# Mutating a minibinder against a Ferroplasma HxlR family transcriptional regulator

Target sequence: MTYLELKEIGSGKEFLDKYSDIMRMWTVPIMLAIERHGEAGFNQIKKDVKGINSTTLSTTLGMLEKYGLLERVIIPAKPVRVKYSLTDKGKELYKISLNLATLIDDL

Starting binder, 87 residues: SKKEEILKDFFLRAGVLSNLVVNYVPEGKEEKAINKFFDQMEGRILKAKENSEISEEEFKELLEFLEEQKKEMIKNVKEILRERREQ

The two are predicted to dock like this:
């Protein structure tokens, strides 16, 4: 990567702005809840992630799907159920999240 | 390249760390958490230089980049937390 490419990454503020859609307050807890179950429905995630409201959960799930970090799984049941699971990219982010949580536990 | 690997890893980890700091790190310990993260990233750059995986020019560029990003992350985390307290 060249100096020009490094410059285009910008300051920490631009970094936070660029990835703010991905790294919201609830992103890590939502990924942990999904991976805990392998795949999880909206209500299960809301139950596991204490304090999240439905609008925030819906918005965050949509954004994570947009960026390819999770996918919707259609369960053919009565009624039809939608569940979420982490993609390979989402599992990579989940693993990084666990590693960094360990780093800050020692504060 | 190794430089590109370091930068990709930095972006993913910095995003996660910023989220953890603003939401889960105790008040007053945010800068310490950020410093630990950047020390870890600096260690990765030093190891790459010691292993001749990056050039002297790349080493200097990456260290300058990390220092700038550390200052900006501390500033931005403090701003986010101040705004939450005012709401």
């Amino acid at each position: 990567m060249t100096y020009l490419e490094l410059k285009e990454i910008g300051s920490g503020k631009e970094f936070l702005d660029k990835y703010s859609d991905i790294m919201r307050m609830w992103t890590v807890p939502i990924m942990l809840a999904i991976e805990r179950h392998g795949e999880a429905g909206f209500n299960q995630i809301k139950k596991d992630v204490k304090g999240i409201n439905s609008t925030t959960l819906s918005t965050t799930l949509g954004m994570l799907e947009k960026y390819g970090l999770l996918e919707r799984v259609i369960i053919p049941a009565k009624p039809v159920r939608v569940k979420y699971s982490l993609t390979d990219k989402g599992k990579e982010l989940y693993k990084i999240s666990l590693n960094l949580a360990t780093l800050i536990d020692d504060l | 390249s190794k430089k590109e690997e370091i930068l990709k890893d930095f972006f993913l980890r910095a995003g996660v760390l910023s989220n953890l700091v603003v939401n889960y790190v105790p008040e007053g310990k945010e800068e310490k958490a950020i410093n630990k993260f950047f020390d870890q990233m600096e260690g990765r750059i030093l190891k790459a230089k010691e292993n001749s995986e990056i050039s002297e020019e790349e080493f200097k560029e990456l260290l300058e980049f990390l220092e700038e990003q550390k200052k900006e992350m501390i500033k931005n985390v403090k701003e986010i937390l101040r705004e939450r307290r005012e709401q």

The binder's first helix lies across the target's helical residues Phe15 and Tyr19, a loop spanning Met23 to Met25, and a largely hydrophobic helix face from Leu93 to Ile104. All structures and binding outcomes here come from computation, not measurement. Each design is compared with the parent sequence, the best one so far.

## F37L

Is the F37L design better, worse or tied? Better, by prediction, so it is carried forward. In binder helix 2, Phe37 rests on target Leu100, whereas leucine only grazes Leu100 and Leu103. The binder shifts, losing some contacts but gaining hydrogen bonds to target Tyr19 and Thr27. The smaller side chain may allow this reseating.

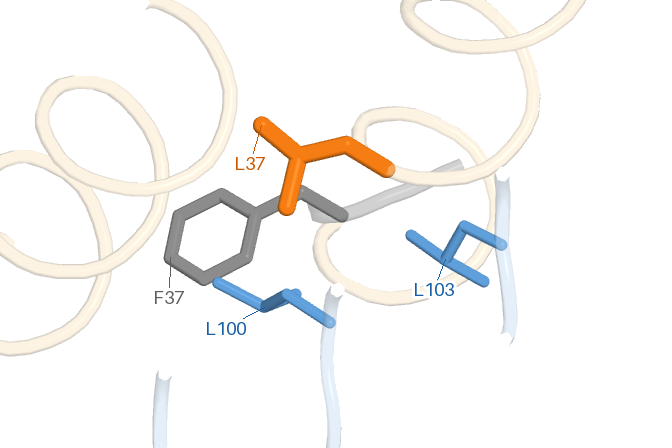
F37L, with the old side chain gray, the new one orange, and target Leu100 and Leu103 blue. Each close-up shows one of several predicted models, with close polar atoms joined by dashes; the text goes by what most predictions agree on, which may be fewer bonds.

## N23H

Is this binder improved by N23H? It appears so in the model, and the mutation is kept. In the parent sequence, Asn23 of helix 1 contacts target Pro29. Histidine adds Met25 and Trp26 and hydrogen-bonds to the Met25 backbone. A polar ring probably suits this mix of hydrophobic side chains and exposed backbone.

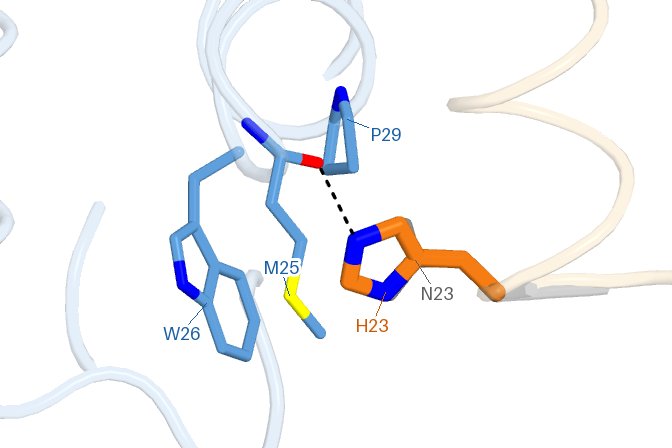
N23H beside target Met25, Trp26 and Pro29.

## L20N+H23L

Does L20N+H23L favour binding or disfavour it? It is predicted to disfavour it heavily. No reliable placement emerges, so the new contacts are unknown. Binder Leu20 had lain against target Val28, Leu100 and Ala101, a likely poor home for a polar amide, while leucine cannot make His23's side-chain hydrogen bond. Either mutation could be responsible.

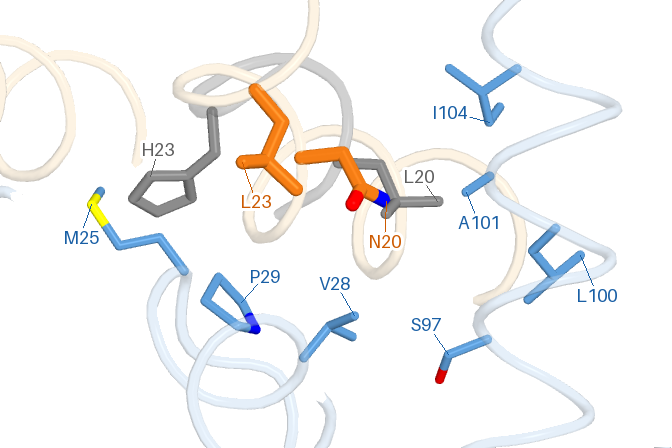
L20N+H23L among target Met25, Val28, Pro29, Leu100 and Ala101.

## F11M

Assuming the F11M design were built, would it beat the parent sequence? Probably not; they are predicted to be even, so Phe11 stays. This helix 1 ring touches target Tyr3, Leu6, Phe15, Leu16 and Tyr19. Methionine retains only Phe15 and Tyr19, along with the backbone hydrogen bond to Tyr19, which may be enough.

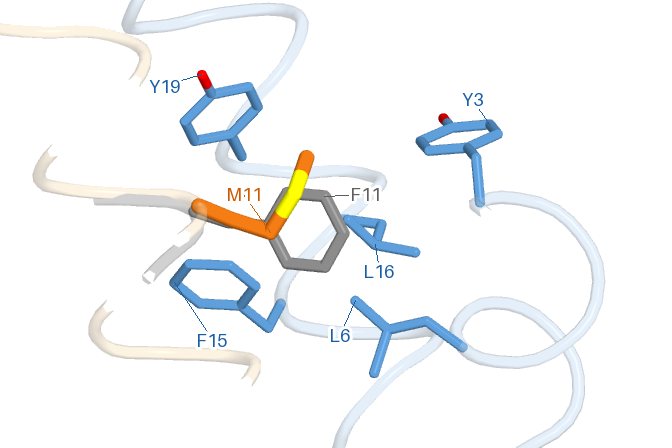
F11M with target Tyr3, Leu6, Phe15, Leu16 and Tyr19.

## E4Y+R13Y

If E4Y+R13Y went into the binder, would the complex be more or less stable? Less stable, as computed, and the pair is dropped. Binder position 4 only skims the target with either residue. Further along helix 1, Tyr13 keeps Arg13's contact with target Leu100 and adds Ile96. These contacts do not explain the decline.

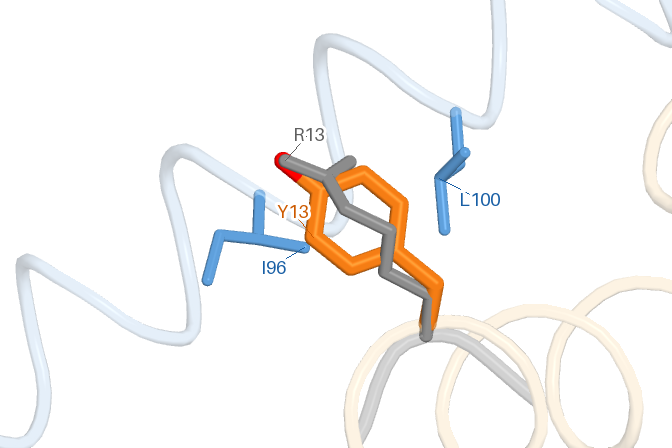
R13Y beside target Ile96 and Leu100.

## L12I+I80T

Which describes L12I+I80T: better, worse or a tie? Better, the model says, and both mutations join the parent sequence. In helix 1, Ile12 keeps Leu12's contact with target Ile96 and trades Leu93 for Phe15. In helix 3, Thr80 touches target Met25 as Ile80 did. Isoleucine's branching may fit better, but neither mutation can be credited alone.

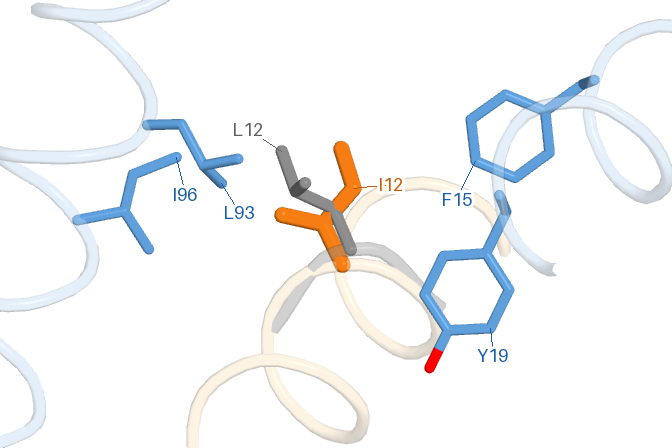
L12I with target Phe15, Tyr19, Leu93 and Ile96.

## N19V

Does N19V improve the binder? It appears not; predicted binding worsens. Binder Asn19, in helix 1, hydrogen-bonds to the backbone of target Arg24, Thr27 and Val28. Valine preserves the packing against Met25, Val28 and Pro29 but makes none of those bonds, probably leaving backbone groups without partners.

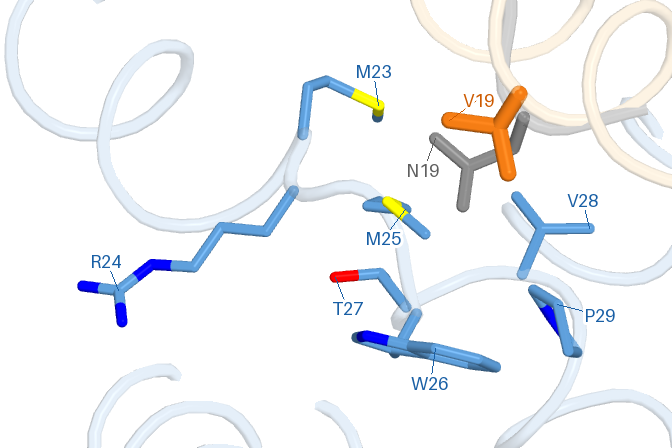
N19V against target Met23 through Pro29.

## K3A

Is binding favoured or disfavoured by K3A? Neither, the prediction suggests, and Lys3 stays. Near the start of binder helix 1, lysine leans on target Met1, which alanine hardly reaches. That contact seems to contribute little.

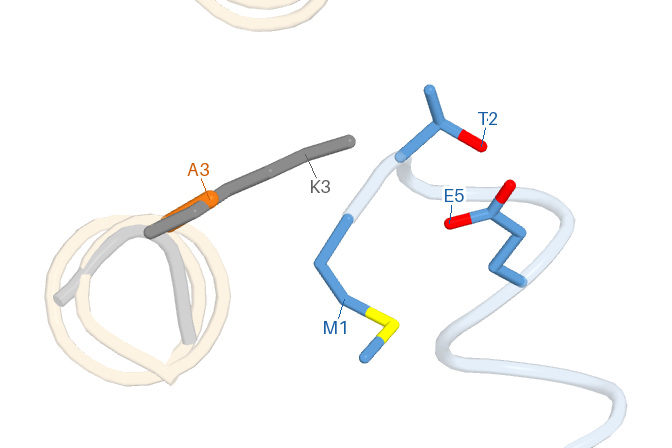
K3A near target Met1, Thr2 and Glu5.

## K3Y

Would a K3Y design outdo the parent sequence? Probably not; their computed binding is about level. Binder Tyr3 loses lysine's contact with target Met1 and finds no lasting replacement, so its ring appears to offer nothing here.

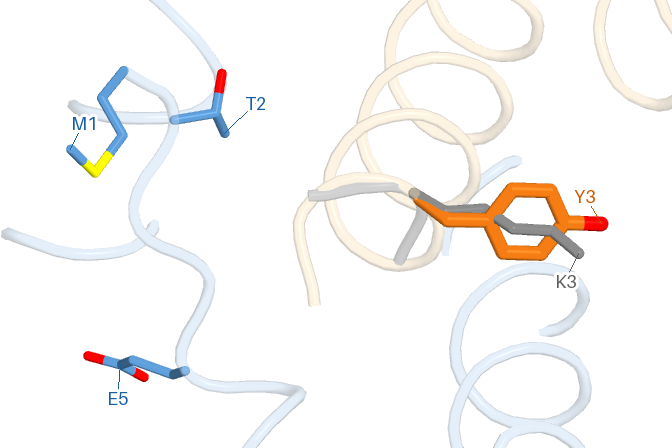
K3Y near target Met1, Thr2 and Glu5.

## N19W

Would N19W make the complex more or less stable? Far less stable, by prediction. Tryptophan hydrogen-bonds to the backbone of target Met23 instead of Arg24, Thr27 and Val28. The binder moves, and its Val16 loses target Met23 and Val28. The bulky ring probably cannot fit where asparagine sat.

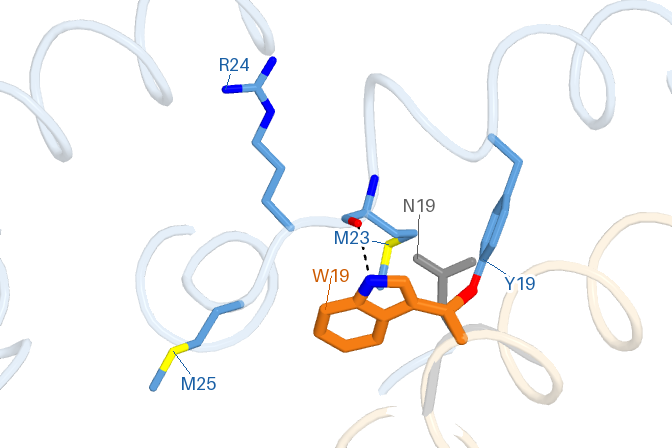
N19W with target Tyr19, Met23, Arg24 and Met25, the old binder overlaid on the new pose.

## V16Q+N19V

Does V16Q+N19V come out better, worse or tied? Far worse in the model, which finds no convincing arrangement for the complex. Binder Val16 had nestled among target Met23, Val28, Ser97 and Leu100. Since N19V alone costs less, a longer, polar glutamine in this mostly hydrophobic pocket likely adds to the damage.

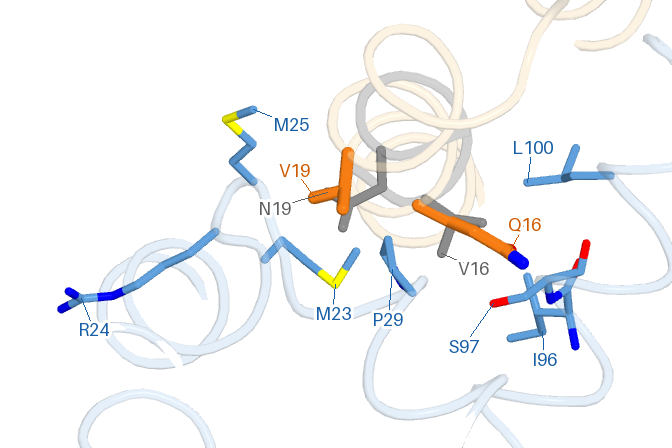
V16Q+N19V overlaid on the earlier design's pose, near target Met23, Met25, Ser97 and Leu100.

## H23F

Is the binder improved by H23F? Apparently not; modelled binding weakens. Phenylalanine touches target Met25, Trp26 and Pro29 as histidine does, but lacks the hydrogen bond to the Met25 backbone. Binder Tyr24 and Pro26 also lose contacts. Histidine's advantage thus seems to involve polarity as well as shape.

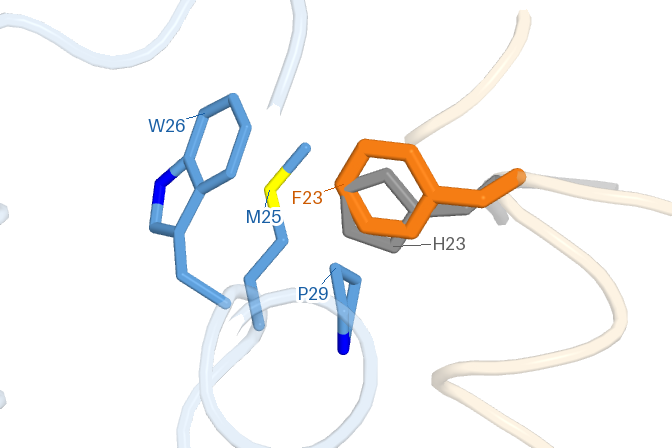
H23F beside target Met25, Trp26 and Pro29.

## K3N

Does K3N help binding or hinder it? Neither, as predicted, so it is not kept. Asparagine retains lysine's contact with target Met1 and hydrogen-bonds to its backbone, as binder Glu58 now does too. Bonds to a presumably mobile chain end may be worth little.

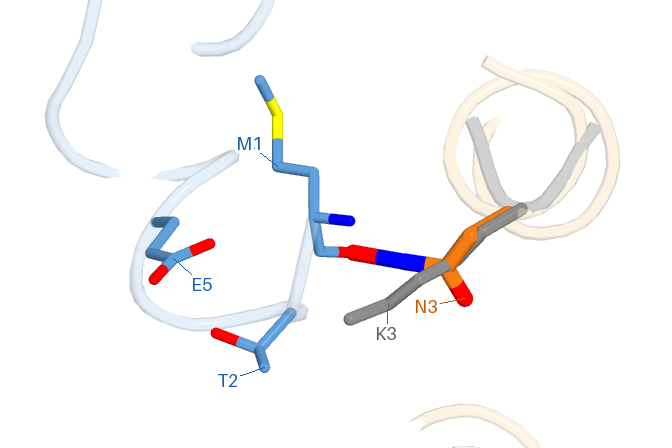
K3N near target Met1, Thr2 and Glu5.

## L17M

If built, would the L17M design beat the parent sequence? Most likely yes, by prediction, and it is carried forward. Leu17 of binder helix 1 only brushes target Leu100 and Ile104, while methionine settles against both and Leu103. Its longer, flexible side chain probably fills this hydrophobic patch better. Elsewhere, binder Glu4 gains a hydrogen bond to target Ser11, and target Ile96 meets binder Arg13 instead of Ile12.

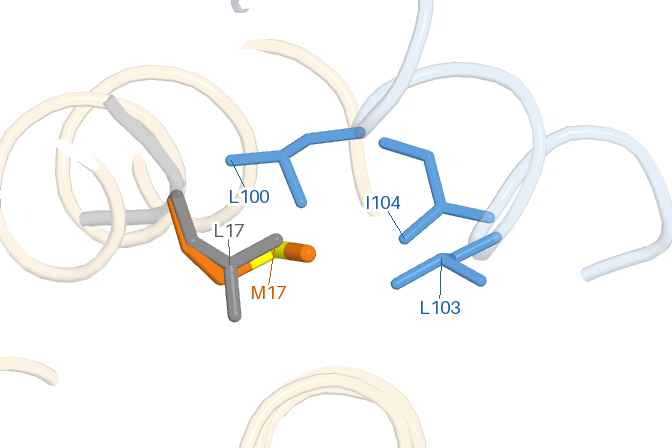
L17M against target Leu100, Leu103 and Ile104.

## E4Y

With E4Y alone, would the complex be more or less stable? About equally stable, as computed, so Glu4 stays. Tyrosine keeps a hydrogen bond to target Ser11, adds bonds to the Ser11 and Gly12 backbone, and touches Leu6 and Gly12, all without evident benefit. This points to R13Y as the liability in the earlier pair, although the parent sequence has since changed.

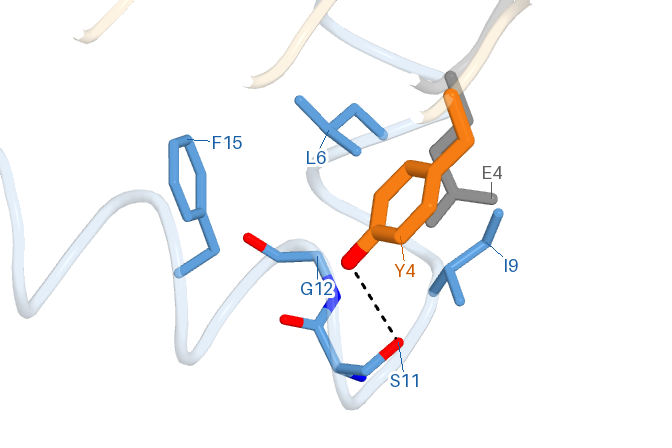
E4Y with target Leu6, Ile9, Ser11, Gly12 and Phe15.

## N19Q+R84M

Is N19Q+R84M better, worse or a tie? A predicted tie, leaving the parent sequence unchanged. Binder Gln19 preserves asparagine's hydrogen bonds to the backbone of target Arg24, Thr27 and Val28. In helix 3, Met84 touches target Met25 as Arg84 did. Keeping the amide probably explains the tolerance, though the two mutations could offset each other.

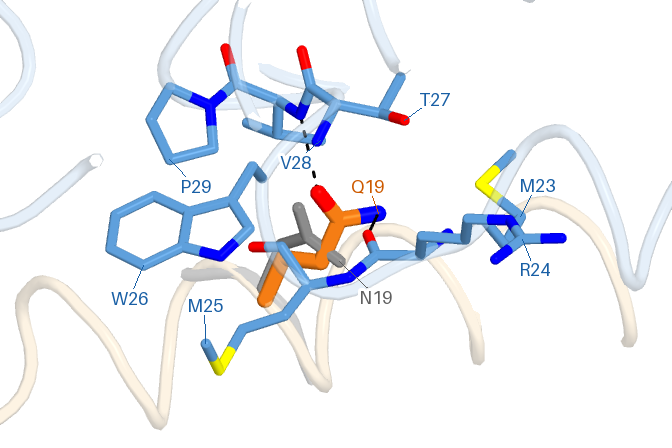
N19Q against target Met23 through Pro29.

## The resulting binder

The best design carries L12I+L17M+N23H+F37L+I80T. It is predicted to bind far better than the starting binder, with a confidently modelled interface.

Its sequence: SKKEEILKDFFIRAGVMSNLVVHYVPEGKEEKAINKLFDQMEGRILKAKENSEISEEEFKELLEFLEEQKKEMIKNVKETLRERREQ

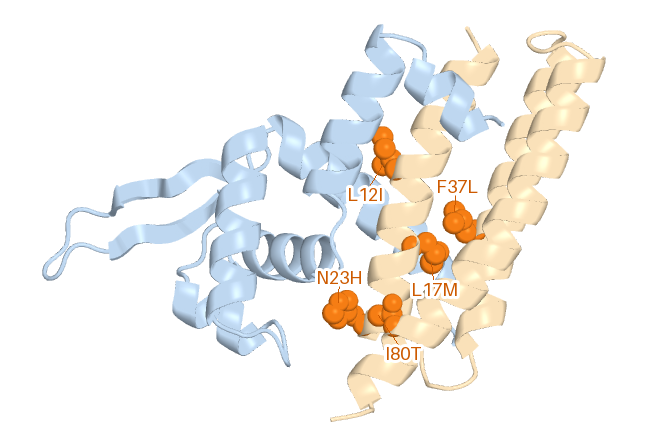
The whole final complex, with the target pale blue, the binder pale orange and the mutated side chains as orange spheres.

## What this target wants

The predictions favour a binder whose first helix offers two kinds of chemistry. Facing the target's backbone from Arg24 to Val28, they favour hydrogen-bonding side chains: an amide at binder position 19 and histidine at 23. Facing the hydrophobic surface around target Leu100, they favour nonpolar ones: binder Val16, Met17 and Leu20, with leucine rather than phenylalanine at 37 in helix 2.

Near target Phe15, binder position 11 accepts phenylalanine or methionine, and Ile12 is supported only together with Thr80. Extra contacts from binder positions 3 and 4 bring no predicted gain.

The predictions argue against valine or bulky tryptophan at binder position 19 and phenylalanine at 23. Less directly, from paired mutations, they also argue against polar amides at 16 or 20 and tyrosine at 13.